Mutating a nanobody against a TIGR02301 family protein from Hyphomonadaceae

Target sequence, possibly one domain of the protein: MIRTSANTLRYAAVAIAFSISAVGAANGQEFRTTRQYQSTLTDLSRVLGQIHAMRVVCNGTDDQTWRDYMLNMLDVEAPSSGYLRSRLIDSFNRAYLDTQRDVSGCDASTTERETELFARGRTLSENLSLMAAGETP

Starting nanobody (VHH), numbered sequentially rather than by an antibody scheme: EVQLLESGGGEVQPGGSLRLSCAASGFTFSEYGMSWYRQAPGKQREWVSVIFSSGSSDYAESVKGRFTISRDNAKNTLYLQMSSLRAEDTAVYYCAKMPILYGDGDEYWGQGTLVTVKP

Backbone model:
């Protein structure tokens, strides 16, 4: 049994942990092939790229918190080379680049935008968990 | 060992065209975004273009509409088609392998290929 550390049990980490647990529990992992699940993963990947770019702008490249989260999500949701893995990576990377070009500094507007992105990320993570449990978000 | 070998540079008249190539090895090419950078004499290296692993692309404003990035995953080769070249495009052009996820500061560059646009 693999346990998630306390540092990875934040609201977004909990949603990913549900997805990881569903891998271990679900015999038919058909939810992962649905258009809705893959689209939600893609949206979450975009949000993670946006958050990471803002953290790099504010804290420097030593802040890898949400990039590391994205790496762990890829290992669980798209561990093999293929279309889904490439789509998630591209979504994160495009969001990172676009956000870096939009954000010139770290101020109150950057903090407010980060708060909105956290709220959106939480919603997306909760939707992934619902779909993994066989429920509609 | 990541290897990136650029070619196709040379001298060209203003308004002319060149196609740069970058042969890649030592990694699973299709999994990574690839970029072109350039460095003019006495200037900092600047980003020119990226092609994502999905095949979609983006460009610096100064080259948009004139340059086209592309990739051939079967040949592990990255391309930059340059047209309507100007004197300010004179630079050493570098192929770059981007990290899987951007924002860790870990890129690989080739040795570069010189493009000279005669005044």
């Amino acid at each position: 049994m693999i346990r998630t550390s306390a540092n990875t049990l934040r609201y977004a980490a909990v949603a990913i942990a549900f997805s990881i647990s569903a891998v271990g529990a679900a015999n038919g992992q058909e939810f992962r092939t649905t258009r809705q699940y893959q689209s939600t993963l893609t949206d979450l990947s975009r949000v993670l790229g946006q958050i990471h770019a803002m953290r790099v702008v504010c804290n420097g490249t030593d802040d890898q918190t949400w990039r590391d989260y994205m790496l762990n999500m890829l290992d669980v949701e798209a561990p093999s080379s293929g279309y889904l893995r490439s789509r998630l990576i591209d979504s994160f990377n495009r969001a990172y680049l676009d956000t870096q070009r939009d954000v010139s500094g770290c101020d109150a507007s950057t903090t407010e935008r980060e708060t909105e992105l956290f709220a959106r990320g939480r919603t997306l993570s909760e939707n992934l968990s619902l779909m993994a449990a066989g429920e509609t978000p | 060992e990541v290897q990136l070998l650029e070619s196709g540079g040379g001298e060209v008249q203003p308004g002319g065209s060149l196609r740069l190539s970058c042969a890649a090895s030592g990694f699973t090419f299709s999994e990574y975004g690839m970029s072109w950078y350039r460095q003019a004499p006495g200037k900092q290296r600047e980003w020119v273009s990226v092609i994502f692993s999905s095949g979609s692309s983006d460009y610096a404003e100064s080259v948009k509409g004139r340059f086209t990035i592309s990739r051939d995953n079967a040949k592990n080769t990255l391309y930059l088609q340059m047209s309507s070249l100007r004197a300010e495009d004179t630079a050493v052009y570098y192929c770059a392998k981007m990290p899987i996820l951007y924002g860790d500061g870990d890129e690989y560059w080739g040795q570069g290929t010189l493009v000279t646009v005669k005044p």

Nothing here was measured: every structure and every effect on binding is a prediction.

1. The first variant combined p.Phe52Tyr in CDR2 with p.Asp104Pro in CDR3. The nanobody's Phe52 had rested against target Asp90, Asn93, Arg94 and Leu97, while its Asp104 had formed a salt bridge with target Arg67. Predicted affinity was essentially unchanged, so the starting sequence remained the best design so far. Tyr52 retained contact with target Asn93 and Arg94, and Pro104 met target Val56 and Thr61. Nanobody Asp106 took over the salt bridge, and the backbone hydrogen bonds of CDR3 rearranged, which may have compensated for the lost contacts.

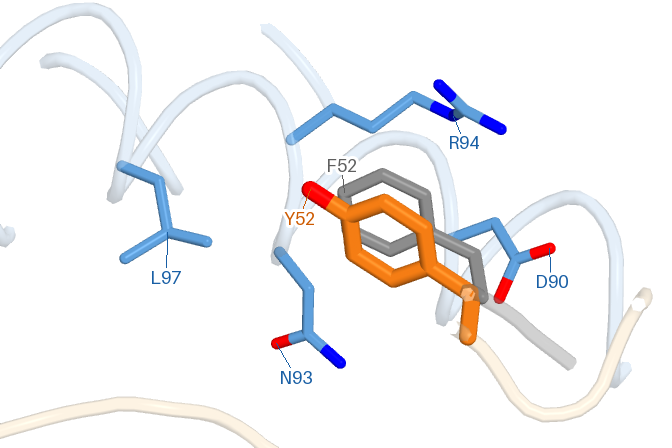
The p.Phe52Tyr mutation, with the old side chain in gray, the new one in orange and target Asp90, Asn93, Arg94 and Leu97 in blue. Each close-up shows one of several predicted models, with close polar atoms joined by dashes; the text goes by what most predictions agree on, which may be fewer bonds.

2. Next, p.Phe52Tyr was paired with p.Ile100Gly. In CDR3, Ile100 had leaned on target Ile89 and hydrogen-bonded through its backbone to target Asn93. The pair was predicted to impair binding severely. No reliable bound arrangement emerged, leaving no new contacts to interpret. Since Tyr52 had been tolerated in variant 1, glycine was the likelier cause: it removed a hydrophobic side chain and probably loosened the loop.

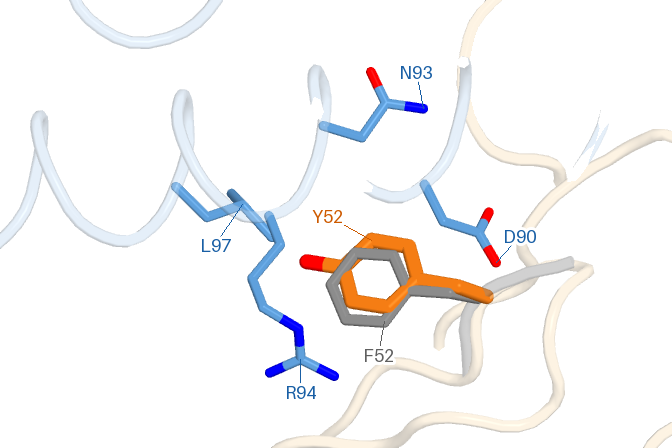
The p.Phe52Tyr mutation beside target Asp90, Asn93, Arg94 and Leu97, with the variant overlaid on the earlier design's pose.

3. This variant carried p.Ser53Lys and p.Asp104Glu. Ser53 in CDR2 had only grazed target Ser86 and Asp90, whereas Asp104 had paired with target Arg67. Predicted affinity decreased. Lys53 made marginal contact with target Ser86, and Glu104 preserved both the packing and the salt bridge with Arg67. So little changed that the contacts did not explain the loss.

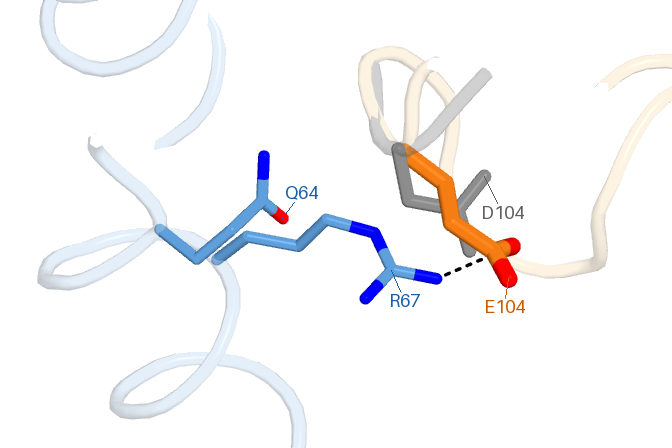
The p.Asp104Glu mutation with target Gln64 and Arg67.

4. The single mutation p.Ser56Ile replaced a CDR2 serine that had hydrogen-bonded to target Arg94. It was expected to leave affinity about the same and was not kept. Isoleucine, lacking a hydroxyl, merely brushed that arginine. The hydrogen bond was probably worth little, as is common where water can substitute for either partner.

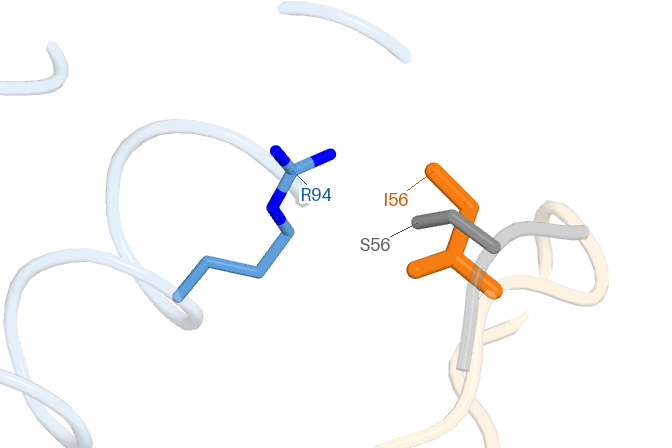
The p.Ser56Ile mutation next to target Arg94.

5. Two CDR3 neighbors changed together in p.Ile100Tyr and p.Leu101Gln. Ile100 had touched target Ile89 and Asn93. Leu101 had nestled among target Arg67, Met70, Leu71, Leu74, Ile89 and Phe92, a largely hydrophobic pocket formed by helical residues, with its backbone hydrogen-bonded to Arg67. A large decrease in predicted affinity followed, and the nanobody could not be placed on the target with confidence. Burying a polar amide in that pocket would probably have been costly, although the bulky tyrosine could also have disturbed the fit.

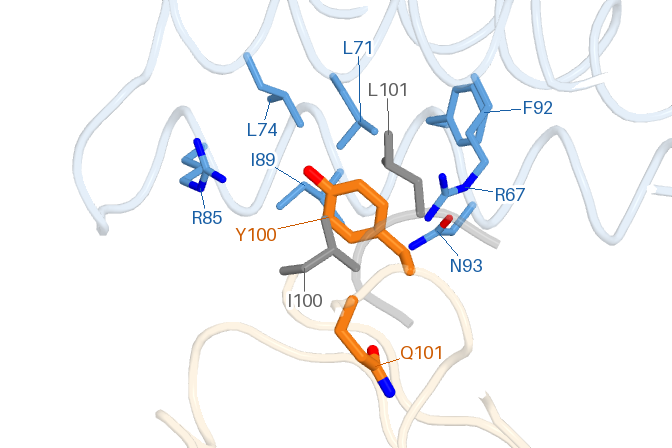
The p.Leu101Gln and p.Ile100Tyr mutations, overlaid on the earlier design's pose, with target Arg67, Leu71, Leu74, Arg85, Ile89, Phe92 and Asn93.

6. With p.Phe52Asp and p.Leu101Ser, the variant replaced both the ring lying along target Asp90, Asn93, Arg94 and Leu97 and the leucine in the pocket. This was expected to reduce affinity greatly. Again, the modelled complex was too uncertain to read. Serine was probably too small and polar for the pocket, and aspartate may have been repelled by target Asp90, but the two effects could not be separated.

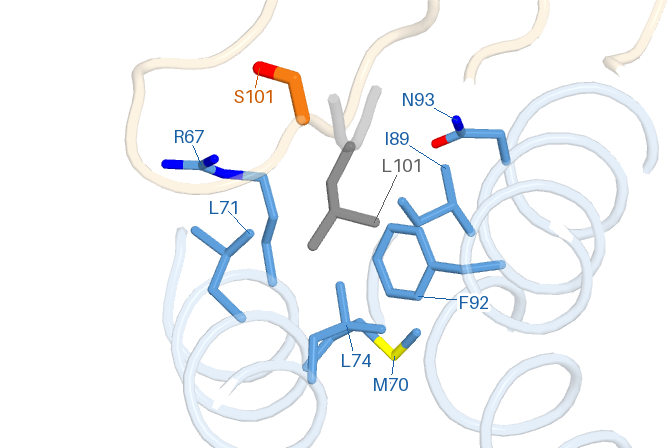
The p.Leu101Ser mutation with target Arg67, Met70, Leu71, Leu74, Ile89, Phe92 and Asn93.

7. The next mutations were p.Leu101Trp and p.Tyr102Asn. Beside the pocket-filling Leu101, nanobody Tyr102 had covered target Asn93, Tyr96 and Leu97 and made a backbone hydrogen bond to Asn93. Together they were predicted to impair binding. The nanobody shifted, placing Trp101 on the surface Tyr102 had occupied and leaving Asn102 with only glancing contacts. Nanobody Gly103 also lost its backbone hydrogen bonds to target His52 and Gln64. Tryptophan was plausibly too large for the pocket, though the asparagine may have contributed.

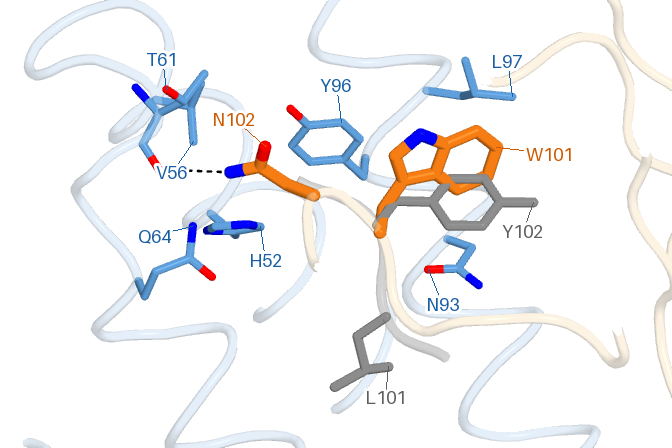
The p.Leu101Trp and p.Tyr102Asn mutations with target His52, Val56, Thr61, Gln64, Asn93, Tyr96 and Leu97.

8. Here p.Asp58Asn accompanied p.Leu101Phe at the pocket. Asp58 in CDR2 had formed a salt bridge with target Arg101 while sitting near the similarly charged target Asp98. Predicted affinity decreased sharply. Phe101 reached the same six target residues as leucine, but its backbone bond to target Arg67 was gone, as was the bond from nanobody Gly103 to target His52. Asn58 scarcely reached the target. The rigid ring may have displaced the loop, and the missing salt bridge may have added to the penalty.

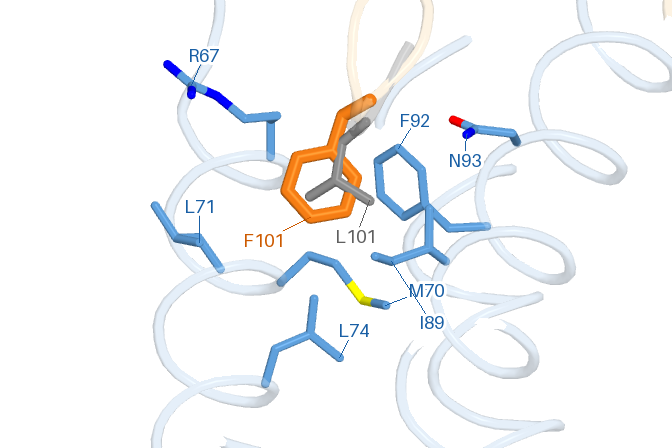
The p.Leu101Phe mutation with target Arg67, Met70, Leu71, Leu74, Ile89, Phe92 and Asn93.

9. On its own, p.Phe52Ile exchanged the ring spanning target Asp90, Asn93, Arg94 and Leu97 for a branched side chain. The mutation was expected to reduce affinity. Ile52 packed against only Asp90 of that group. Hydrophobicity alone was apparently insufficient, and a broad, flat ring seemed better suited to covering successive turns of the helix.

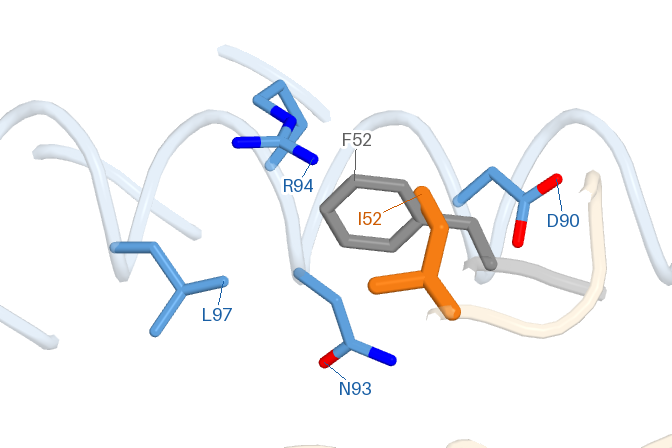
The p.Phe52Ile mutation with target Asp90, Asn93, Arg94 and Leu97.

10. This variant joined p.Ser57Asn with p.Tyr102Leu. Ser57 in CDR2 had lightly touched target Arg94, and Tyr102 had lain over target Asn93, Tyr96 and Leu97. Predicted affinity hardly moved, and the starting sequence was still the best design so far. Both new residues reproduced the old contacts, including the backbone bond from position 102 to target Asn93, suggesting that this position did not need an aromatic ring.

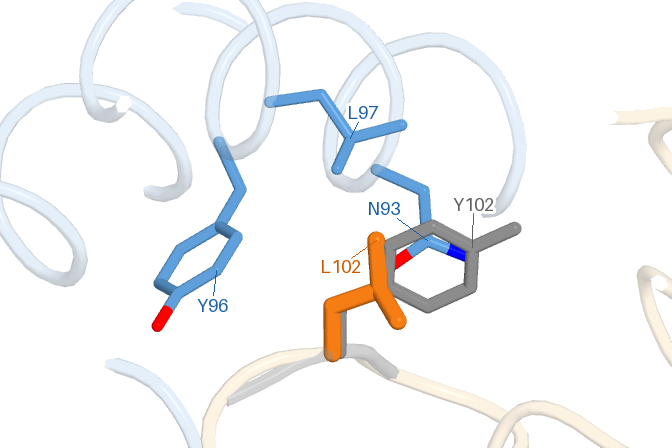
The p.Tyr102Leu mutation with target Asn93, Tyr96 and Leu97.

11. The mutation p.Phe52Lys put a positive charge where the nanobody's ring had contacted target Asp90, Asn93, Arg94 and Leu97. It was predicted to impair binding. Lys52 formed a salt bridge with target Asp90 but gave up the ring's packing. The hydrogen bond from nanobody Ser56 to target Arg94 also disappeared, along with the salt bridge from nanobody Asp58 to target Arg101. One new charge pair apparently could not repay those losses.

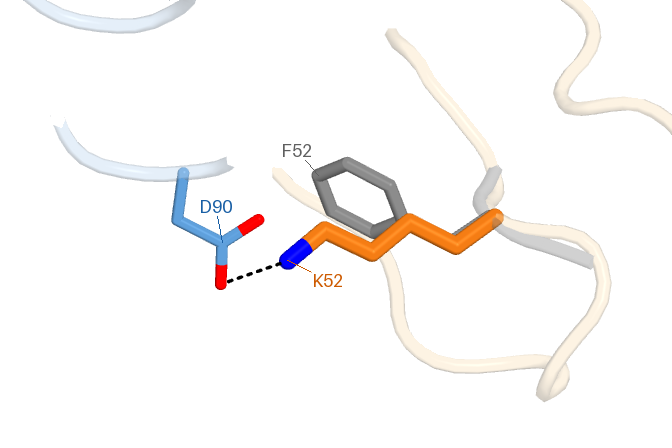
The p.Phe52Lys mutation beside target Asp90, with the old nanobody overlaid on the new pose.

12. In CDR3, p.Tyr102Ala was combined with p.Asp104Arg. The tyrosine had covered target Asn93, Tyr96 and Leu97, and the aspartate had paired with target Arg67. Predicted affinity increased, making this the best design so far, and both mutations were carried forward. Ala102 kept the backbone bond to target Asn93 and the contact with Tyr96. Arg104 lay against target Gln64 and Arg67, bringing two positive charges close together. With less packing at 102 and a salt bridge lost, the contacts did not readily explain the gain, and neither mutation could be credited alone.

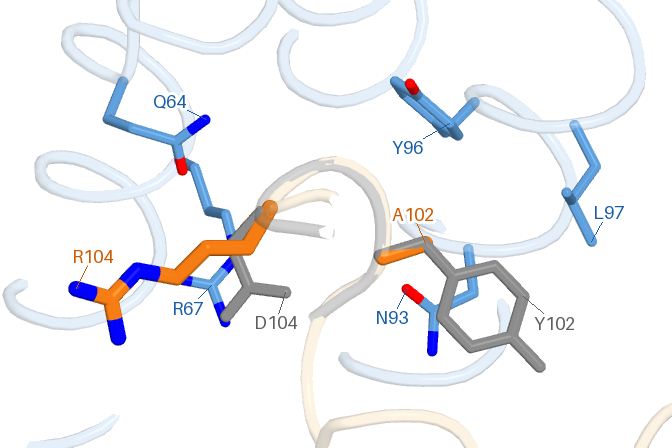
The p.Tyr102Ala and p.Asp104Arg mutations with target Gln64, Arg67, Asn93, Tyr96 and Leu97.

13. On that background came p.Phe52Tyr and p.Ser54Lys. Phe52 had occupied its usual helical patch, and Ser54, also in CDR2, had hydrogen-bonded to target Asp90. No appreciable change in affinity was predicted, so the pair was not retained. Tyr52 preserved the ring's contacts, Lys54 stretched over target Tyr83, Ser86, Arg87 and Asp90, and the nanobody backbone at 53 and 54 bonded to Asp90. These gains may have been offset as nanobody Val50 left target Leu97 and nanobody Asp58 lost its salt bridge to target Arg101.

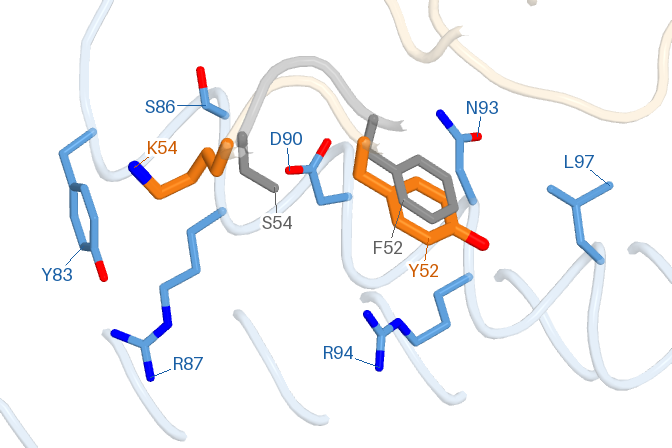
The p.Phe52Tyr and p.Ser54Lys mutations with target Tyr83, Ser86, Arg87, Asp90, Asn93, Arg94 and Leu97.

14. Another CDR2 variant paired p.Phe52Tyr with p.Ser53Tyr. Phe52 had lain on target Asp90, Asn93, Arg94 and Leu97, while Ser53 had only skimmed target Ser86 and Asp90. The combination was predicted to improve binding and became the best design so far. Tyr52 held the same patch, and Tyr53 settled against target Ser86 and Ile89 with a backbone bond to Asp90, although nanobody Asp58 again lost its bridge to target Arg101. The added packing at 53 was a plausible source of the gain, but that mutation was not tested alone.

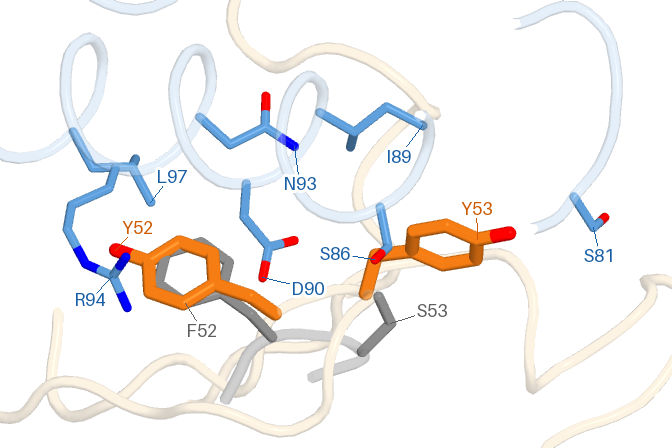
The p.Phe52Tyr and p.Ser53Tyr mutations with target Ser81, Ser86, Ile89, Asp90, Asn93, Arg94 and Leu97.

15. Beside the two tyrosines, p.Ser54Gly replaced a serine that now bonded to target Asp90 through both its side chain and its backbone. This was expected to enhance affinity, and the mutation joined the best design so far. Gly54 retained only the backbone bond, so the contacts alone did not account for the improvement. Glycine can adopt backbone angles that are strained for other residues, which may have let the CDR2 turn sit more comfortably.

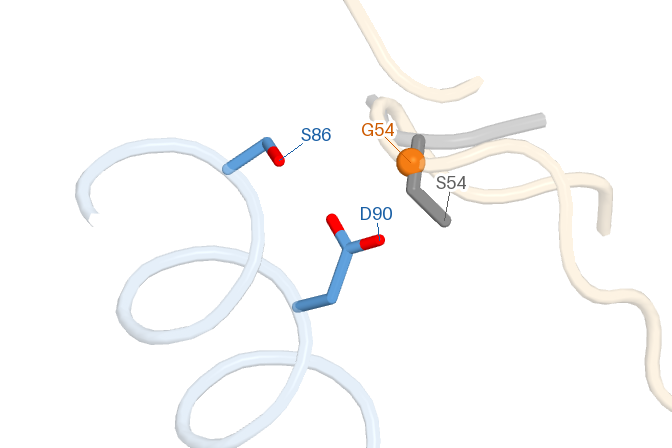
The p.Ser54Gly mutation with target Ser86 and Asp90.

16. The mutation p.Leu101Trp was then made alone, replacing the leucine still seated among target Arg67, Met70, Leu71, Leu74, Ile89 and Phe92. Predicted affinity decreased steeply, and the variant was dropped. The nanobody shifted, with Trp101 lying outside the pocket against target Asn93 and Tyr96. New hydrogen bonds formed to Asn93, but nanobody Tyr52 and Tyr53 lost contact with target Leu97 and Ile89, respectively. As in variant 7, tryptophan seemed too bulky to enter, and this time no second mutation shared the blame.

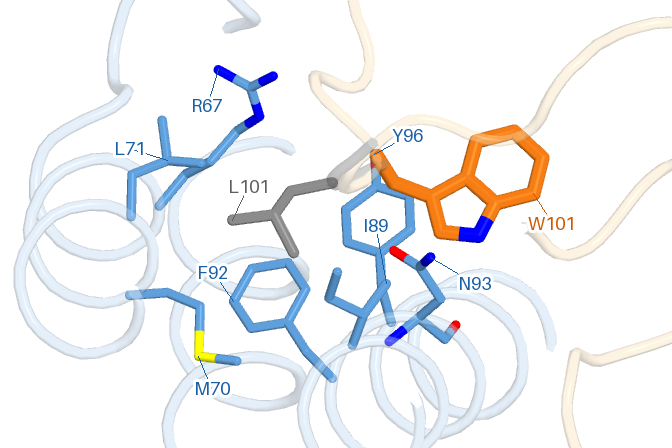
The p.Leu101Trp mutation with target Arg67, Met70, Leu71, Ile89, Phe92, Asn93 and Tyr96.

The best design overall was variant 15, carrying p.Phe52Tyr, p.Ser53Tyr, p.Ser54Gly, p.Tyr102Ala and p.Asp104Arg. Together, these mutations were predicted to improve binding greatly over the starting nanobody, and the interface was modelled with confidence.

Final sequence: EVQLLESGGGEVQPGGSLRLSCAASGFTFSEYGMSWYRQAPGKQREWVSVIYYGGSSDYAESVKGRFTISRDNAKNTLYLQMSSLRAEDTAVYYCAKMPILAGRGDEYWGQGTLVTVKP

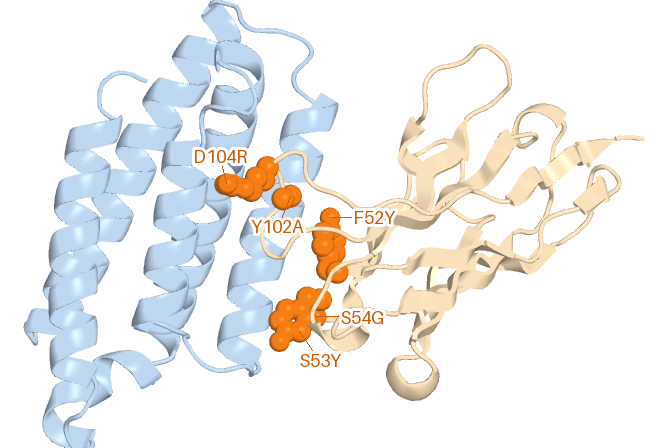
The whole final complex, with the target in pale blue, the nanobody in pale orange and side chains that differ from the start as orange spheres.

The predictions favored a binder anchored by leucine at 101, in the pocket lined by target Met70, Leu71, Leu74, Ile89 and Phe92, with isoleucine beside it at 100. Around this anchor, the CDR3 backbone hydrogen-bonded to target His52, Gln64, Arg67 and Asn93. Nanobody positions 102 and 104 were more permissive: alanine and arginine were favored as a pair, and neither the original ring nor the original salt bridge appeared essential.

In CDR2, the predictions favored phenylalanine or tyrosine at 52 to cover the target helix from Asp90 to Leu97, with the best result coming from tyrosines at 52 and 53 followed by glycine at 54. Nanobody positions 56 and 57 tolerated the substitutions tried. The predictions argued against isoleucine or a charged residue at 52, and against every variant that replaced Ile100 or put a polar or aromatic side chain at 101. Extra salt bridges and hydrogen bonds were not expected to make up for lost packing at 52 or 101.